Student: What surface of the target does the binder cover? The target is a bacterial GAF domain-containing protein and the binder is a nanobody, each numbered sequentially along its chain.

Target: MTNDEKLNEFLDGVEGDSFREQCESMCGALREWSPHYDWVGFYWLKTDHLTLGAWSGEQATEHTRIPVSEGICGAAIREGKTVIVDDVQKDDRYLACFLSTRAEIVVPIFDKKNRLIGEIDIDSKQAGAFTDEDRQFLEALAKHVGSLKSGKA

Starting nanobody: QVQLVESGGGLVQPGGSLRLSCAASGFTFSTHLMGWFRQDPGKEREFVAALSSSGSSAAYADSVKGRFTISRDNAKNTLYLQMNNPKPEDTAVYYCARFDVGREEDYSYVEIYWGQGTQVTVSS

A model of the two together, with the target as the first chain:
Amino acid sequence: MTNDEKLNEFLDGVEGDSFREQCESMCGALREWSPHYDWVGFYWLKTDHLTLGAWSGEQATEHTRIPVSEGICGAAIREGKTVIVDDVQKDDRYLACFLSTRAEIVVPIFDKKNRLIGEIDIDSKQAGAFTDEDRQFLEALAKHVGSLKSGKA
Amino acid sequence: QVQLVESGGGLVQPGGSLRLSCAASGFTFSTHLMGWFRQDPGKEREFVAALSSSGSSAAYADSVKGRFTISRDNAKNTLYLQMNNPKPEDTAVYYCARFDVGREEDYSYVEIYWGQGTQVTVSS
């Protein structure tokens, strides 16, 4: 299945009337589609920090506001690209959210003018859980989500 | 008008040192997250370092940790990059960067305002 076909099939299953509801549906669907995605969340830029929006996982995170200068989430904003950490226990940028987390991927979301507006953040209990195939799919999804958010009047 | 003017680039020997400066004008320097990026010809710009508005929190690319130090002097509106023990792989154009937070009606965004760049060449 091509990445475009996979994305279209994924999006066909997304429910909700509002942007927030659609993002909540996406978080749940991501965890169903990929069993190693143990926590999925959207963070949105607000001034100098990232604010947690929609999410799905076994537990709520304590990191509902993350300064852009900190953590792996901040690194994706500062670097302007996807950050994959194969083992968070070996990465000094990691903000401890869950003791069971071993890997993290953070995918920036850009608006239609290619400006950073937020990110998709995914934690896994499995070290090395995120592959280039995960990255490619999530970057395509992030592009779609950014277009939805920036397409409103 | 906003300006970021880099200086201090040039030729440096491996194992030597070089200090880059970025003079900022046309905005309130002390309230902005600032950084350094670099670019090889034909490649995308890559992150080098960033420093919080107060100078209290710094972040570095893995490839430069322990060798490069970012700092700022908010009284002089100047950002610095101290490059110790440079390697040939550090050869690039170095850009001063200001992280701008802007707003649309329904969301905030970040974009980066770039300086003109200064060439650093590390001899082999």

Tutor: It covers strand residues, including the target's L45, R115 and L116, and helix residues such as R78 and E79. The nanobody's CDR3 loop makes most of the contacts, while CDR2 and the framework meet the helix. All structures and outcomes here are computed, not measured.

Student: What happens with S108W, in CDR3?

Tutor: Computed binding goes up. Serine touches only the target's L45, whereas tryptophan also reaches K46 and T47. Its broad ring probably covers surface that serine leaves exposed. This mutant becomes the incumbent, the best design so far, on which the next swap is made and judged.

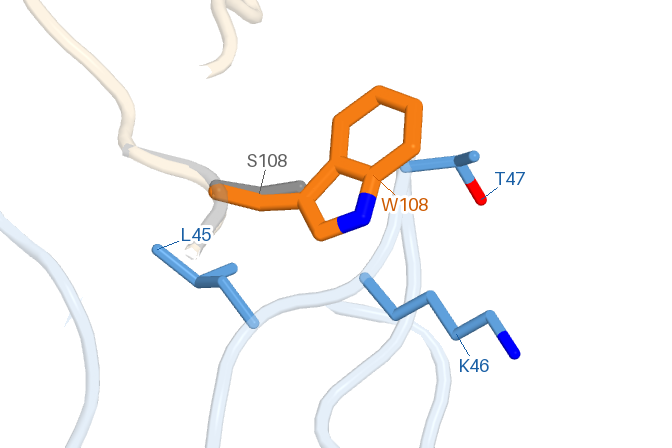
S108W beside the target's L45, K46 and T47, with the old side chain gray, the new one orange and target residues blue. These views use one predicted model apiece and draw its polar contacts as dashes; the description keeps to bonds found in a majority of the models.

Student: And Y109L, next door?

Tutor: That is predicted to be severely damaging. Tyrosine lies against the target's R115 and hydrogen-bonds to it; with leucine, the model cannot place the binder reliably. Leucine has neither a flat ring to rest against arginine nor a hydroxyl, and either loss could matter. Y109 stays.

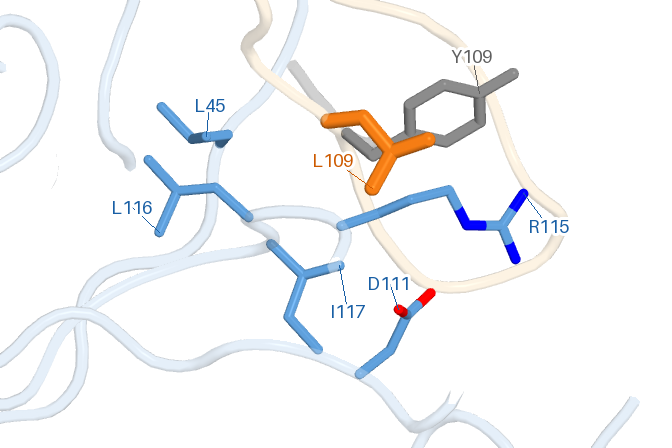
Y109L with the target's L45, D111, R115, L116 and I117.

Student: What about Y107W together with Y109Q?

Tutor: The modelled interface deteriorates sharply, leaving no trustworthy arrangement of the complex. The binder's Y107 normally hydrogen-bonds to the target's D111 and nestles against it, I117, K149 and S150. Tryptophan may fit that spot poorly, and glutamine removes the ring beside R115. We cannot divide the blame, and both tyrosines remain.

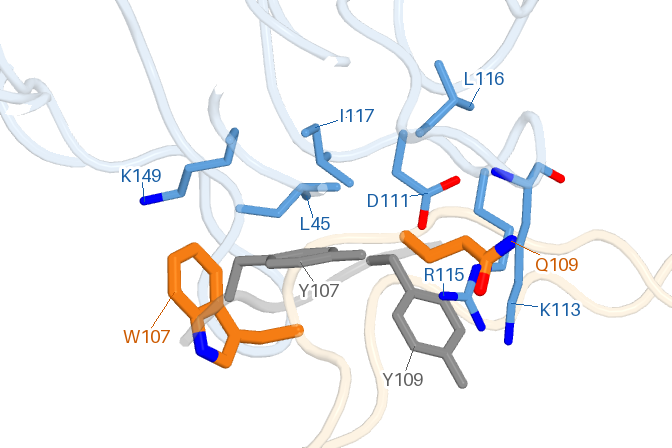
Y107W and Y109Q laid onto the earlier design's pose, with the target's L45, D111, K113, R115, L116, I117 and K149.

Student: How does V110I fare, also in CDR3?

Tutor: It is predicted to be beneficial and joins W108 in the incumbent. Both residues touch the target's L45 and form a backbone-to-backbone hydrogen bond with L116. Isoleucine's extra carbon may fill this hydrophobic spot better, but the contacts don't explain the gain: no new one appears, and valine's packing against L116 drops out in this model.

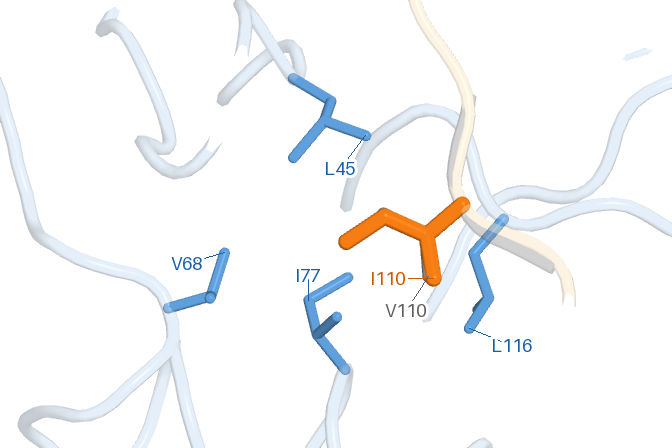
V110I with the target's L45, V68, I77 and L116.

Student: What does E111W do, one step along the binder's loop?

Tutor: Computed binding goes down steeply. Glutamate rests against the target's R115, but with tryptophan the model finds no convincing placement for the binder. The large, rigid ring may be hard to accommodate there. The incumbent keeps E111.

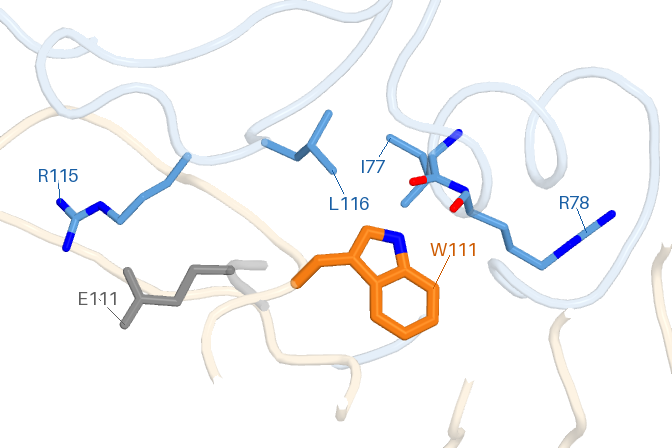
E111W laid onto the earlier design's pose, with the target's I77, R78, R115 and L116.

Student: And Y109E?

Tutor: This mutant is far less likely to bind, by the model, and is dropped. Glutamate could in principle pair with the target's R115, yet replacing tyrosine's packing and hydrogen bond with an acid leaves the whole pose uncertain. Alongside leucine, this suggests that neither opposite charge nor hydrophobicity alone can replace the ring.

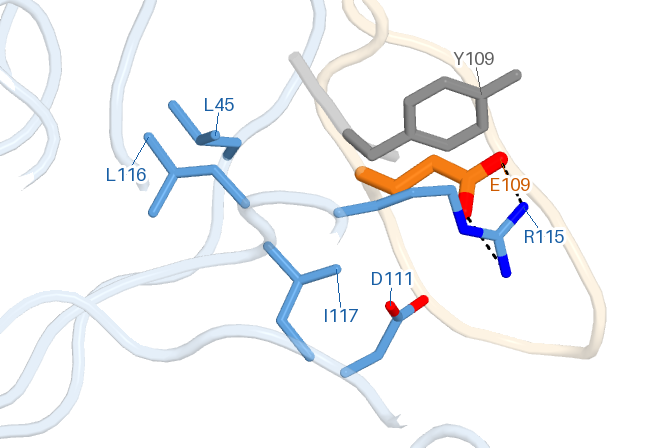
Y109E with the target's L45, D111, R115, L116 and I117.

Student: What comes of W108A?

Tutor: It is predicted to be deleterious. Alanine keeps the contact with the target's L45 but gives up K46 and T47. Like serine, it seems too short to span the patch, so tryptophan stays.

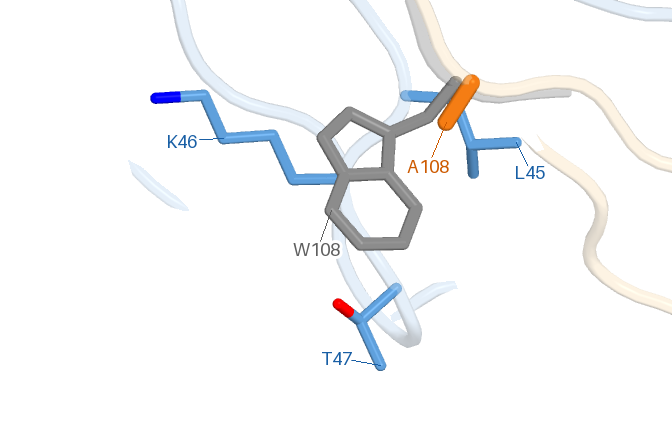
W108A with the target's L45, K46 and T47.

Student: How about F99Y, near the start of CDR3?

Tutor: The modelled interface improves, and Y99 enters the incumbent. Phenylalanine already leans on the target's R78. Tyrosine preserves that contact and adds a hydrogen bond to the R78 backbone, so the new hydroxyl is the likely source of the gain.

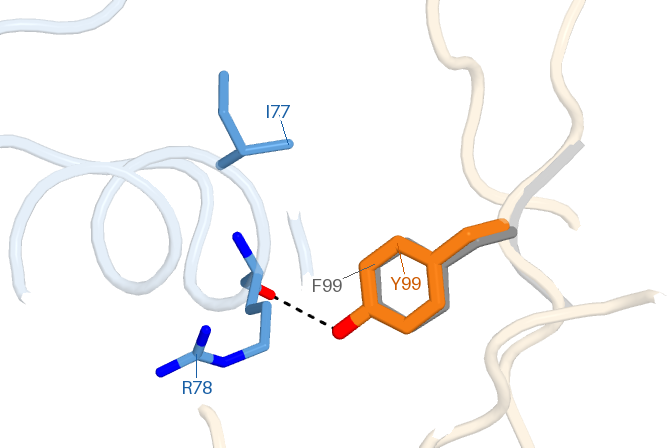
F99Y with the target's I77 and R78.

Student: What is the prediction for E111Q?

Tutor: Neutral, so the incumbent is unchanged. Glutamine sits against the target's R115 as glutamate does, which suggests the negative charge is dispensable. The binder's A59, in CDR2, picks up a contact with the target's R78, without evident benefit.

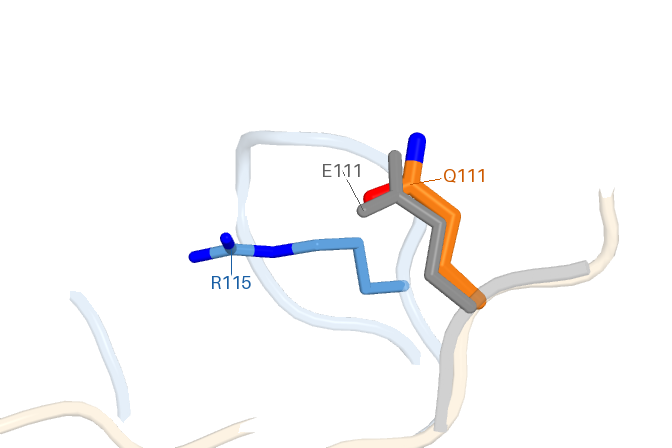
E111Q with the target's R115.

Student: And Y99R?

Tutor: Computed binding goes down a long way. Arginine hydrogen-bonds to the backbone of the target's I77 and R78, but tyrosine's packing against R78 disappears, and the binder's I110 loses a contact the incumbent makes with the target's V68. Backbone hydrogen bonds apparently cannot make up for the ring, and a positive charge near R78 may add repulsion. Y99 is retained.

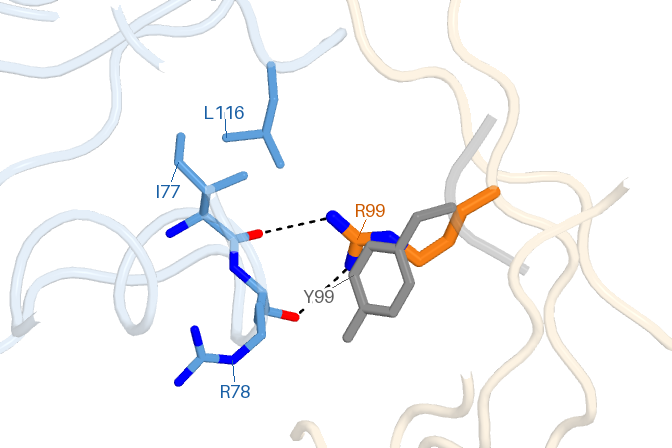
Y99R with the target's I77, R78 and L116.

Student: What happens when Y109F comes with I110A?

Tutor: The pair is predicted to be damaging and is not kept. Phenylalanine still lies against the target's R115 but loses the hydrogen bond. Alanine holds the backbone bond to L116 while surrendering isoleucine's packing with L45, V68 and L116. Either swap could be responsible. The complex does keep a defined pose, unlike the mutants lacking a ring at 109, which supports a role for that ring.

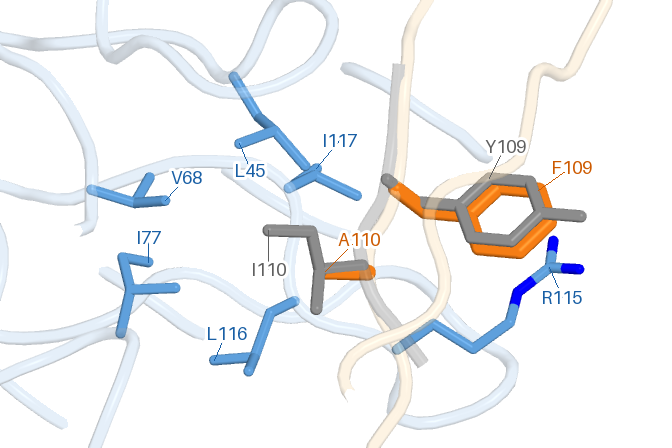
Y109F and I110A with the target's L45, V68, I77, R115, L116 and I117.

Student: What about S57P, in CDR2?

Tutor: It is predicted to be tolerated, with no real change. Serine's hydrogen bond to the backbone of the target's S69 gives way to proline packing against that residue, and the binder's A59 gains contact with the target's R78. The exchange may be roughly even. S57 stays.

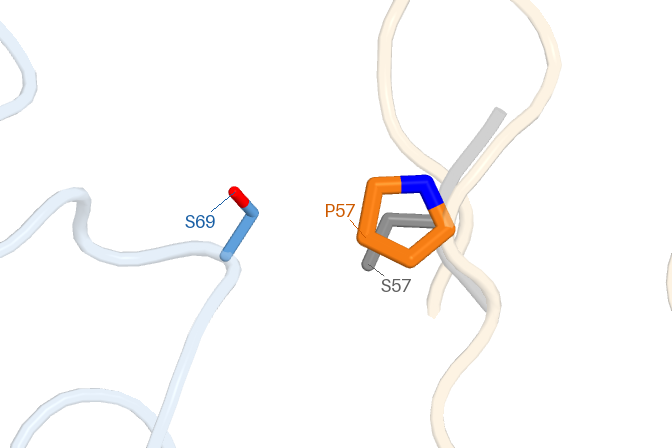
S57P with the target's S69.

Student: How does I110F turn out?

Tutor: The modelled interface deteriorates. Phenylalanine keeps isoleucine's contacts with the target's L45, V68 and L116, including the backbone bond, and also reaches I77. Touching more need not mean fitting better: the ring may crowd a space suited to a branched aliphatic side chain. Isoleucine remains.

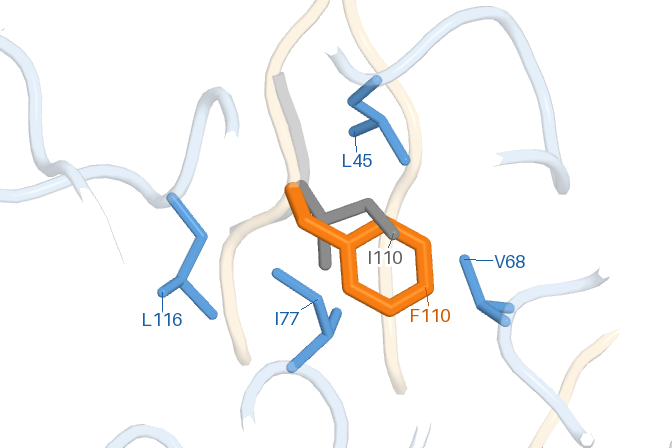
I110F with the target's L45, V68, I77 and L116.

Student: And E111D in the binder?

Tutor: Computed binding holds about level, so the swap is not adopted. Aspartate is shorter than glutamate but still touches the target's R115. Exact length seems to matter little among these polar side chains.

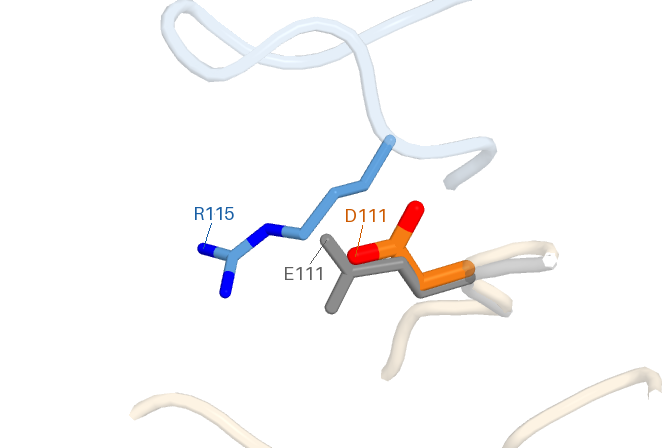
The binder's E111D with the target's R115.

Student: What does E111Y give?

Tutor: A mutant less likely to bind, by the model, which is set aside. Tyrosine maintains the contact with the target's R115, but the neighboring binder residue I110 loses touch with the target's V68. Taken with tryptophan, this suggests that aromatic bulk at 111 disturbs how the loop sits.

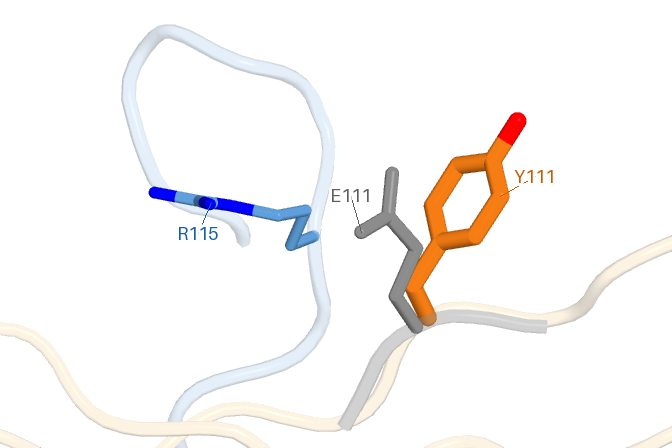
E111Y with the target's R115.

Student: What about H32L, in CDR1, combined with E111Q?

Tutor: Together they are predicted to be advantageous, and both are carried forward. Neither histidine nor leucine at 32 makes a lasting target contact, and Q111 still rests on the target's R115. Elsewhere, the binder's A59 gains contact with the target's R78, and its I112 with the target's L116. Since E111Q alone is neutral on the same incumbent, H32L seems to contribute, by itself or in concert with it. It might influence how the loops settle, but its contacts offer no explanation.

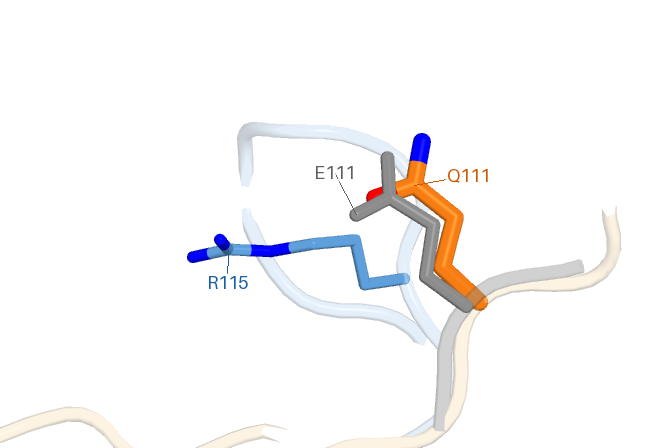
E111Q with the target's R115.

Student: Which design comes out best overall?

Tutor: That one, carrying H32L, F99Y, S108W, V110I and E111Q. Its modelled interface is confidently placed, and it is predicted to bind far better than the starting nanobody.

Final nanobody: QVQLVESGGGLVQPGGSLRLSCAASGFTFSTLLMGWFRQDPGKEREFVAALSSSGSSAAYADSVKGRFTISRDNAKNTLYLQMNNPKPEDTAVYYCARYDVGREEDYWYIQIYWGQGTQVTVSS

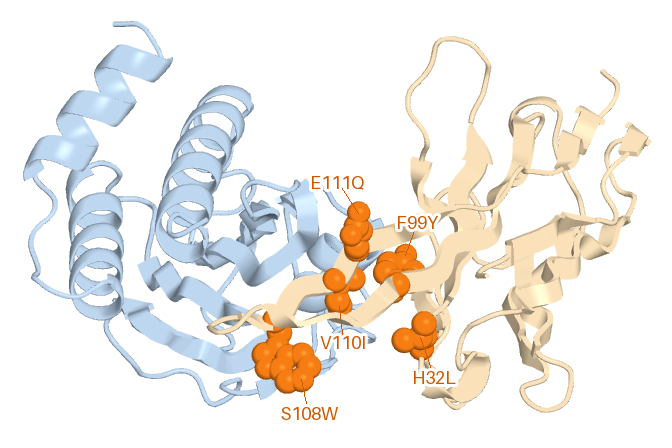
The whole final complex, with the target pale blue, the binder pale orange and side chains that differ from the start as orange spheres.

Student: So what does this target want from a binder?

Tutor: The predictions favor a CDR3 that pairs its backbone with the target's L116 and presents well-fitted side chains around it. That means tryptophan at binder position 108 to span L45, K46 and T47, tyrosine at 109 against R115, and isoleucine at 110 among L45, V68 and L116. Tyrosine at 99 supplies both a ring against R78 and a bond to its backbone. Y107 is well connected around the target's D111, though it is never swapped alone.

The final model also has salt bridges from the binder's E104 and K65 to the target's R115 and D92 respectively, and framework residues F37 and F47 against the target's E79, all untested by swaps. Position 111 accepts glutamate, aspartate or glutamine, and leucine at 32 is favored alongside Q111. The predictions argue against removing the ring at 109, shrinking 108, putting arginine at 99, or placing bulky aromatics at 110 or 111.